Sequence changes in a nanobody against a bacterial four-helix bundle protein

The target was a bacterial four-helix bundle protein: MAQYEHLPIYKKAYDLTVYIETVVRSFSRYHKYTLGTELRNLSREVLRLIRAANNSEERAPLLQQNRERLEDLKITVRLCKDLKAFANFNAFEQCINQVVDICRQNEGWLRTTLQKGGRPESAVHDREQAERADR

The starting nanobody, numbered sequentially along its chain like the target, was: QVQLQESGGGLVQAGGSLRLSCTTSGFTFGPLSDSWFRQAPGEEREFVGAIFWDDGSTDYADSVKGRFTISRDNAKNTFYLQMNSLKTEDTAVYYCARLWKPRGSGLKLVWGQGTQVTVSS

Predicted complex (target, then binder):
């Protein structure tokens, strides 16, 4: 196999999981048990979905589910900032930037996946025909 | 439709006591935690304390430890903040909050509207 460990999105999601474990250990007791637990669970689910998408012939639904988990993760990271769970702004900034980067890669992978196996082909084909007609 | 409503705020002299209540409605699952925050004019909202739903344990900000106690009465869908040995620096709008994860959704923090506590010397 194609080892999911070589995918750039998998490496970034793994690094995020490690980063979140480090950051949550410095949360106050209240934040650690509430917001921290949610951060941990969401980051691990993102990693699981990336692995599952790599191992599946029908990856679009898994990447769509991962989009939803990544949105939940962004919301939770911002809530951590607003409630001052992070020790400083740099901790928040590093966290949110990593999540956004993974979001962008997930969308690129989903787009590529849909172009190969979905209805986007008719939309792309229609645009290409229209462009040729204009020439 | 989920709601939290505080009550019990008011004017109290330093050294006195006051009990805040938060009545909850519309929740279909138990929460993760119920908590109190406060906000003085011109300041950011700060954590006061929480009670965790699964084991009933509590946690408090250092500034209120030993003076404030959180409890709940599930039969009345209400949780409380008992405030003792009040100081003028405890003057703030107090908000109750519930941390809750609705089915099929991410984590949500639901707020009440706030109740004023004023501690005079």

All structures and effects of substitutions described here were inferred by computation rather than measured.

The first mutant carried L99V in the binder's CDR3, and its predicted interaction with the target about matched that of the starting design. Neither could be placed on the target with confidence, so there were no reliable contacts to compare. The starting design remained the parent, meaning the best design so far, from which the next mutant was made.

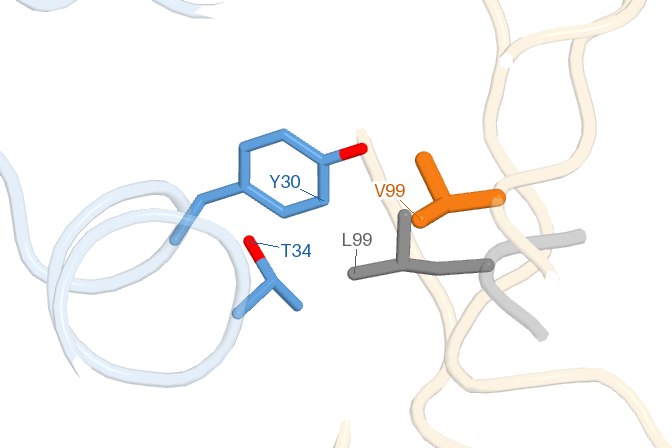
L99V is shown with the old side chain in gray, the new one in orange, and target residues Y30 and T34 in blue. The close-ups each come from a single predicted structure, whose polar contacts are dashed; the description keeps to bonds found in a majority of the models.

Incorporating G106N, also in CDR3, left predicted affinity essentially unchanged. Asparagine adds a polar side chain and restricts the backbone more than glycine does, but the binder's position stayed uncertain, and the substitution was dropped.

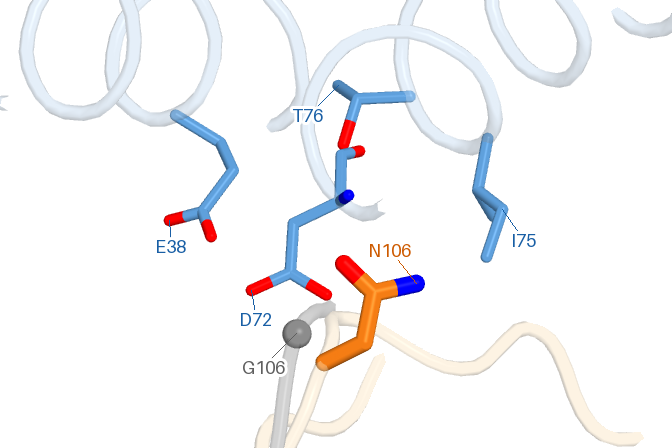
G106N is shown with target residues E38, D72, I75 and T76.

With S33F in CDR1 and K101H and L107H in CDR3, predicted engagement with the target faded. This mutant also lacked a dependable binding mode, so contacts could not explain the decline or assign it to one substitution. None was kept.

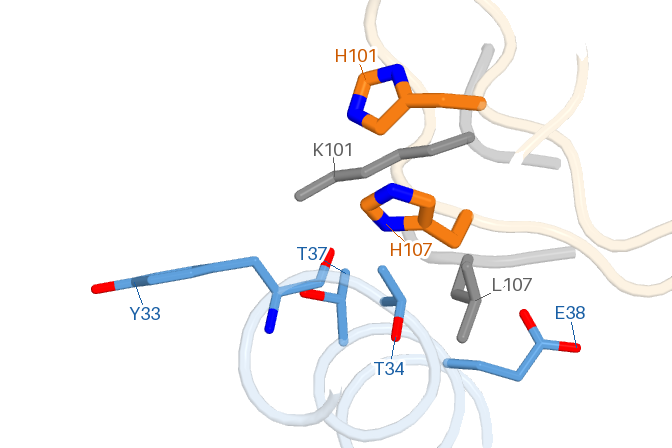
L107H and K101H are shown with target residues Y33, T34, T37 and E38, with the old binder laid onto the new pose.

Carrying L99I, the binder formed a stronger predicted interaction than the parent did. It now settled into a defined position, with I99 against target residues Y30, T34 and L35. Isoleucine branches next to the backbone, as valine does, but retains the volume of leucine. Since neither of those had produced a clear fit, this largely nonpolar patch may need both the shape and the bulk. The mutant became the parent.

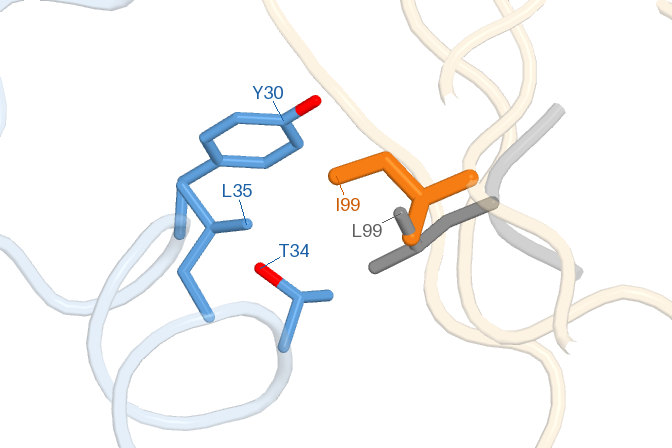
L99I is shown with target residues Y30, T34 and L35.

Incorporating D59R in CDR2 and L109F in CDR3 sharply reduced predicted affinity. In the parent, D59 hydrogen-bonded to the backbone of target Y30, and L109 rested against target L79 and L83. The mutant could no longer be placed reliably. Arginine cannot replace aspartate as a hydrogen-bond acceptor, and phenylalanine may have crowded the two leucines, so either could have been responsible. Both were discarded.

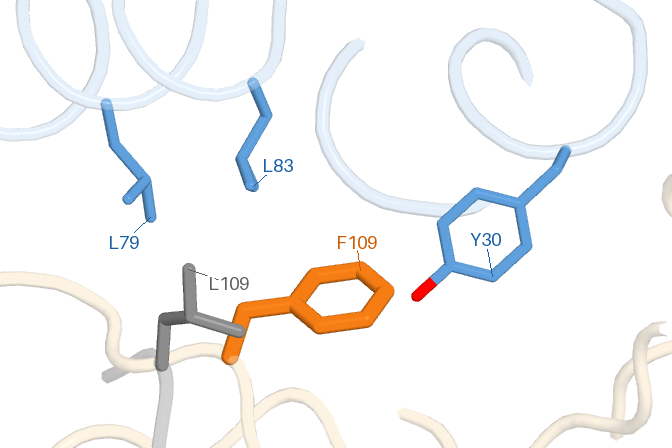
L109F is shown with target residues Y30, L79 and L83.

With S33G in CDR1 and I51L and F52L in CDR2, modelled engagement intensified. Binder S33 had only grazed target Y30 and T34, whereas G33 made a backbone hydrogen bond to Y30. Binder position 51 went from no consistent contact to brushing that tyrosine. F52 had lain against target R29, Y30, Y33 and T34, and the smaller L52 retained Y30 and Y33.

Elsewhere, binder L32 gained packing against target T34, while S35 lost its hydrogen bond to target Y30, F47 its packing on the same residue, and E44 its packing on target K84. Removing the serine side chain may have let CDR1 approach the tyrosine more closely, although the gain belonged to the three substitutions as a group. All were carried forward.

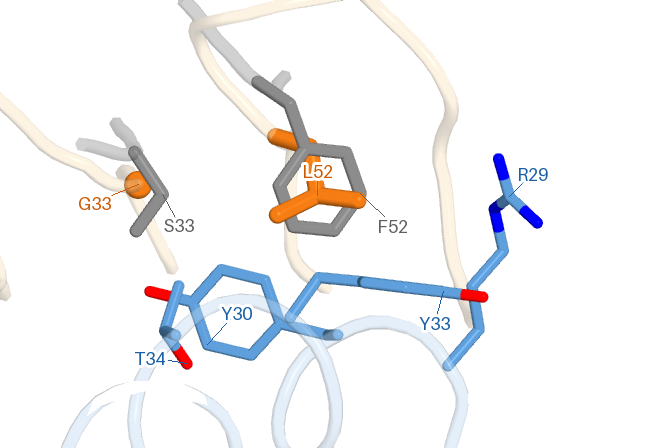
F52L and S33G are shown with target residues R29, Y30, Y33 and T34.

Carrying L109V, the binder formed a far stronger predicted interaction than the parent did. Valine touched the same target residues as leucine, L79 and L83, and the new contacts arose elsewhere. Binder F47 met target H31, and D59 gained hydrogen bonds to the backbone of target R29 and Y30. A shorter hydrophobic side chain probably let the whole binder seat better, which shows why a substitution should be judged across the entire interface. V109 was kept.

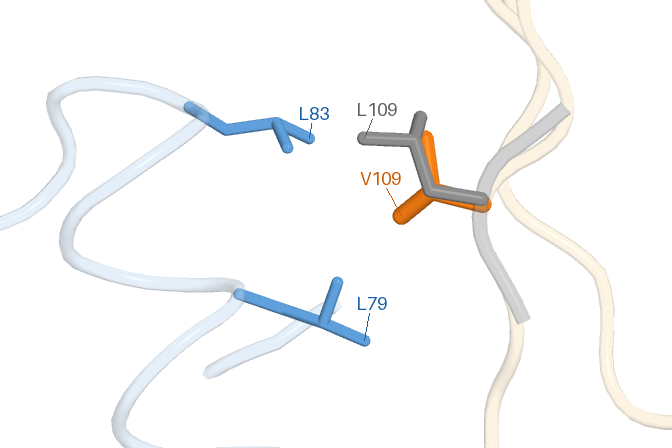
L109V is shown with target residues L79 and L83.

Incorporating G33S, L52Y and I99L greatly reduced expected affinity. The parent had held target Y30 through the G33 backbone and the L52 and I99 side chains, with I99 also reaching target T34, L35 and L83. The mutant had no trustworthy placement. Disturbing several neighbours of one tyrosine plausibly undid the fit, though their separate effects were unknown. The parent stood.

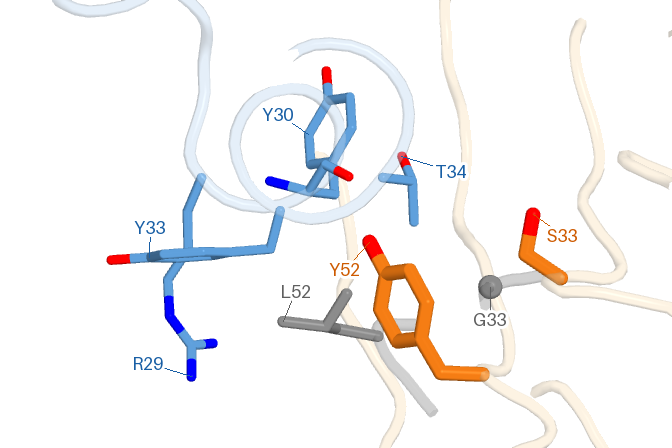
L52Y and G33S are shown with target residues R29, Y30, Y33 and T34.

With D34T in CDR1 and L51Y in CDR2, predicted engagement fell steeply. Binder D34 had made a backbone hydrogen bond to target Y30, which L51 touched only lightly, and after the change the binding mode became uncertain. Threonine has the same backbone groups as aspartate, so any harm it did was probably indirect, through loop shape. The bulky tyrosine could equally have displaced its neighbours. Neither was retained.

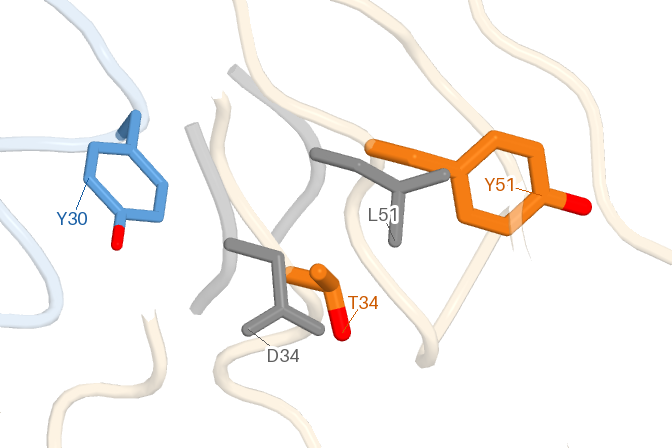
D34T and L51Y are shown with target residue Y30.

Carrying L52Y and the CDR3 substitution P102G, the binder formed a much weaker modelled interaction than the parent did. Y52 kept contact with target Y33 but exchanged Y30 for T34. Binder position 102 made no lasting contact in either form, while S105 gained hydrogen bonds to target R69 and D72. Those bonds evidently did not offset the cost, which may have come from poorer packing around target Y30 or a looser CDR3 without proline. The pair was rejected.

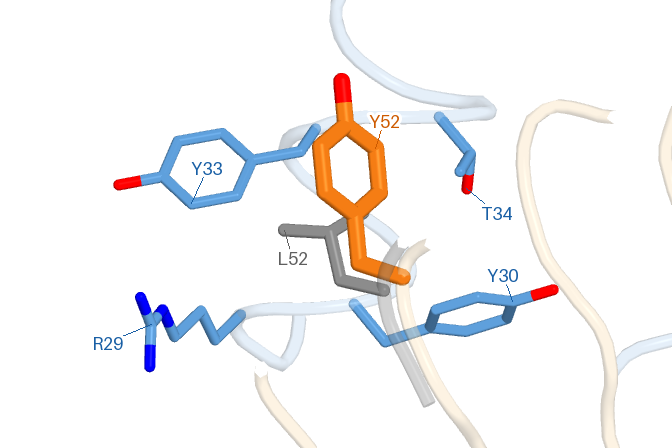
L52Y is shown with target residues R29, Y30, Y33 and T34.

Incorporating L51I, a return to the starting residue, did not appreciably alter predicted affinity. Both isomers merely skimmed target Y30. This suggested that the earlier three-part gain owed more to S33G, F52L or both than to I51L. The parent kept L51.

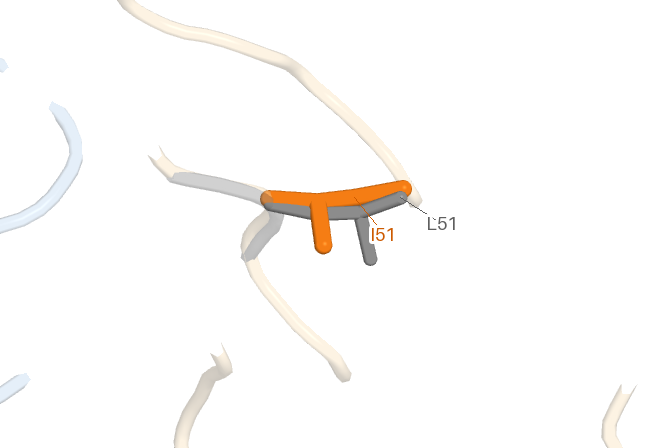
L51I is shown, with no target residue close enough to be drawn.

The L32Y mutant's predicted engagement with the target faded. Leucine and tyrosine at this CDR1 position both lay against target T34, so the contacts did not explain the difference. The larger, more polar ring may have suited the loop less well, and L32 stayed.

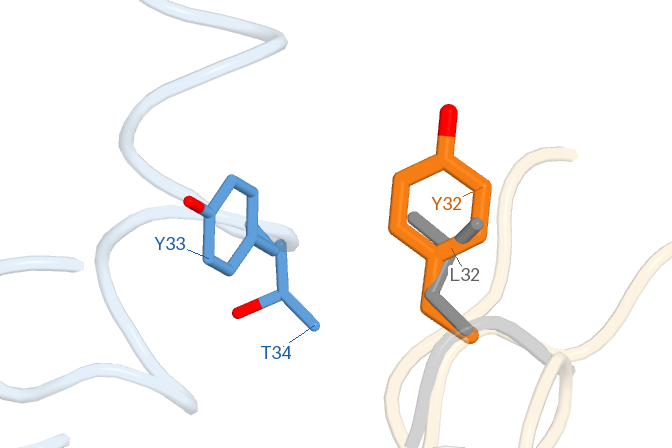
L32Y is shown with target residues Y33 and T34.

Carrying S35M in CDR1, the binder formed a far weaker predicted interaction than the parent did. Serine had sat against target Y30, and methionine kept that contact while extending to target L83. However, binder G33 lost its backbone hydrogen bond to target Y30, and D59 lost its bonds to the backbone of target R29 and Y30. The longer side chain probably acted as a wedge, gaining nonpolar contact at the expense of bonds that need close alignment. S35 was retained.

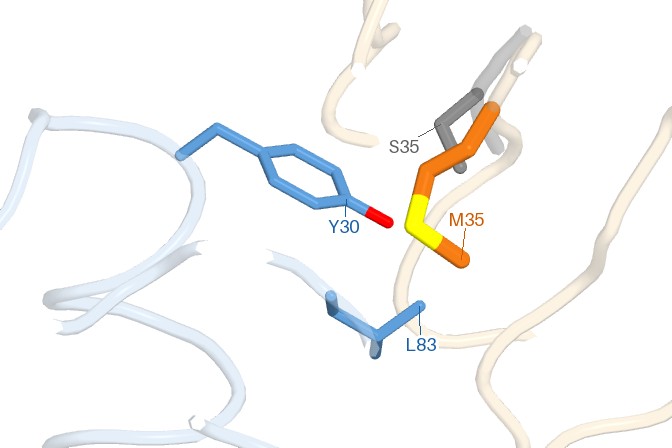
S35M is shown with target residues Y30 and L83.

Incorporating P31I in CDR1 and W100F in CDR3 boosted predicted affinity. Neither position touched the target consistently before or after, so contacts offered no explanation. Releasing proline's backbone constraint or shrinking the aromatic ring might have helped position adjacent binder residues such as L32 and I99. The two effects were not separated, and both substitutions entered the parent.

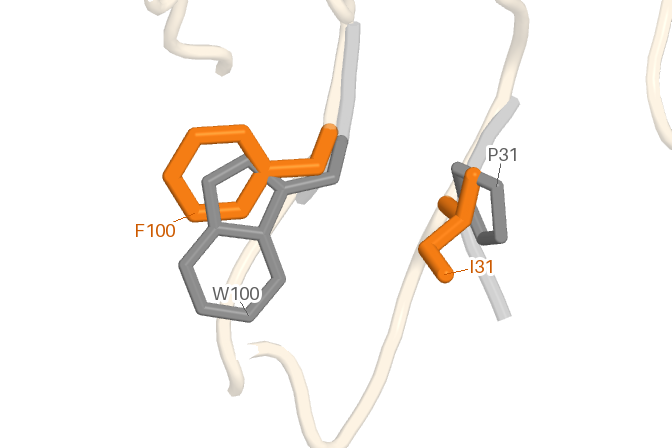
P31I and W100F are shown, with no target residue close enough to be drawn.

The G33F mutant's modelled engagement dropped sharply. Phenylalanine leaned on target T34, but glycine's backbone hydrogen bond to target Y30 was gone. Binder S35, F47 and L52 also lost their packing against target Y30, H31 and Y33, respectively. A large ring here probably held the surfaces apart, consistent with the poorer predictions for the earlier combinations that introduced phenylalanine or serine at this position. G33 was kept.

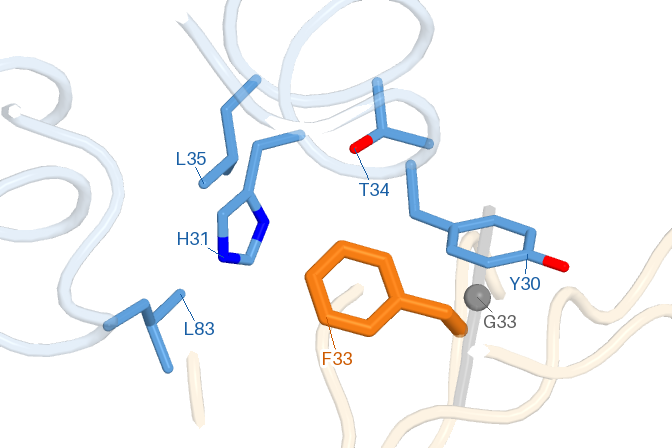
G33F is shown with target residues Y30, H31, T34, L35 and L83.

The best design overall combined P31I, S33G, I51L, F52L, L99I, W100F and L109V. It had a confidently modelled interface and was predicted to bind far better than the starting nanobody.

Its sequence was: QVQLQESGGGLVQAGGSLRLSCTTSGFTFGILGDSWFRQAPGEEREFVGALLWDDGSTDYADSVKGRFTISRDNAKNTFYLQMNSLKTEDTAVYYCARIFKPRGSGLKVVWGQGTQVTVSS

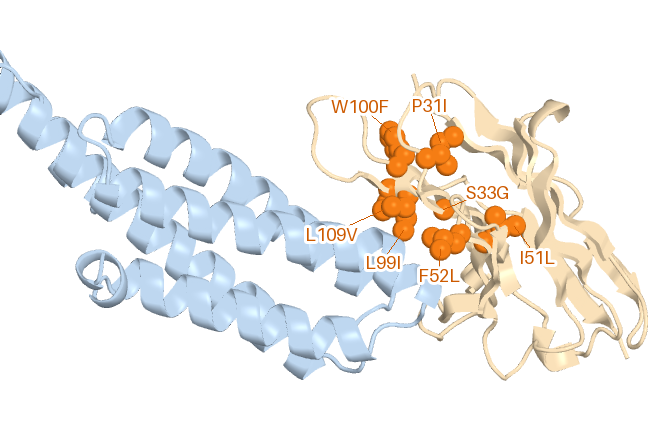
The final complex is shown with the target in pale blue, the binder in pale orange, and the side chains that differ from the start as orange spheres.

Taken together, the predictions favored a binder that fitted closely around target Y30. Binder G33 and D34 reached it through backbone hydrogen bonds, while S35, A50, L52 and I99 packed around it and D59 bonded to the target backbone at R29 and Y30. The preferred pattern was glycine at binder position 33, a small side chain at 35 and isoleucine at 99. Leucine at 52 and aspartate at 34 and 59 also appeared suitable, although these positions were only changed in combinations.

The predictions also favored compact hydrophobic packing on target L79 and L83, best supplied by valine at binder position 109, with framework residues F37 and W111 adding contact to L83. Binder L32 covered target T34, F47 met target H31, and L107 lay against target L35 and E38. Salt bridges joined binder D55, K101 and E44 to target R29, E38 and K84, respectively, though none was tested alone.

What the predictions disfavored most consistently was added bulk, shown directly at binder positions 32, 33 and 35 and suggested at 52 and 109. New contacts did not compensate when they came at the cost of the close packing and hydrogen bonds around target Y30.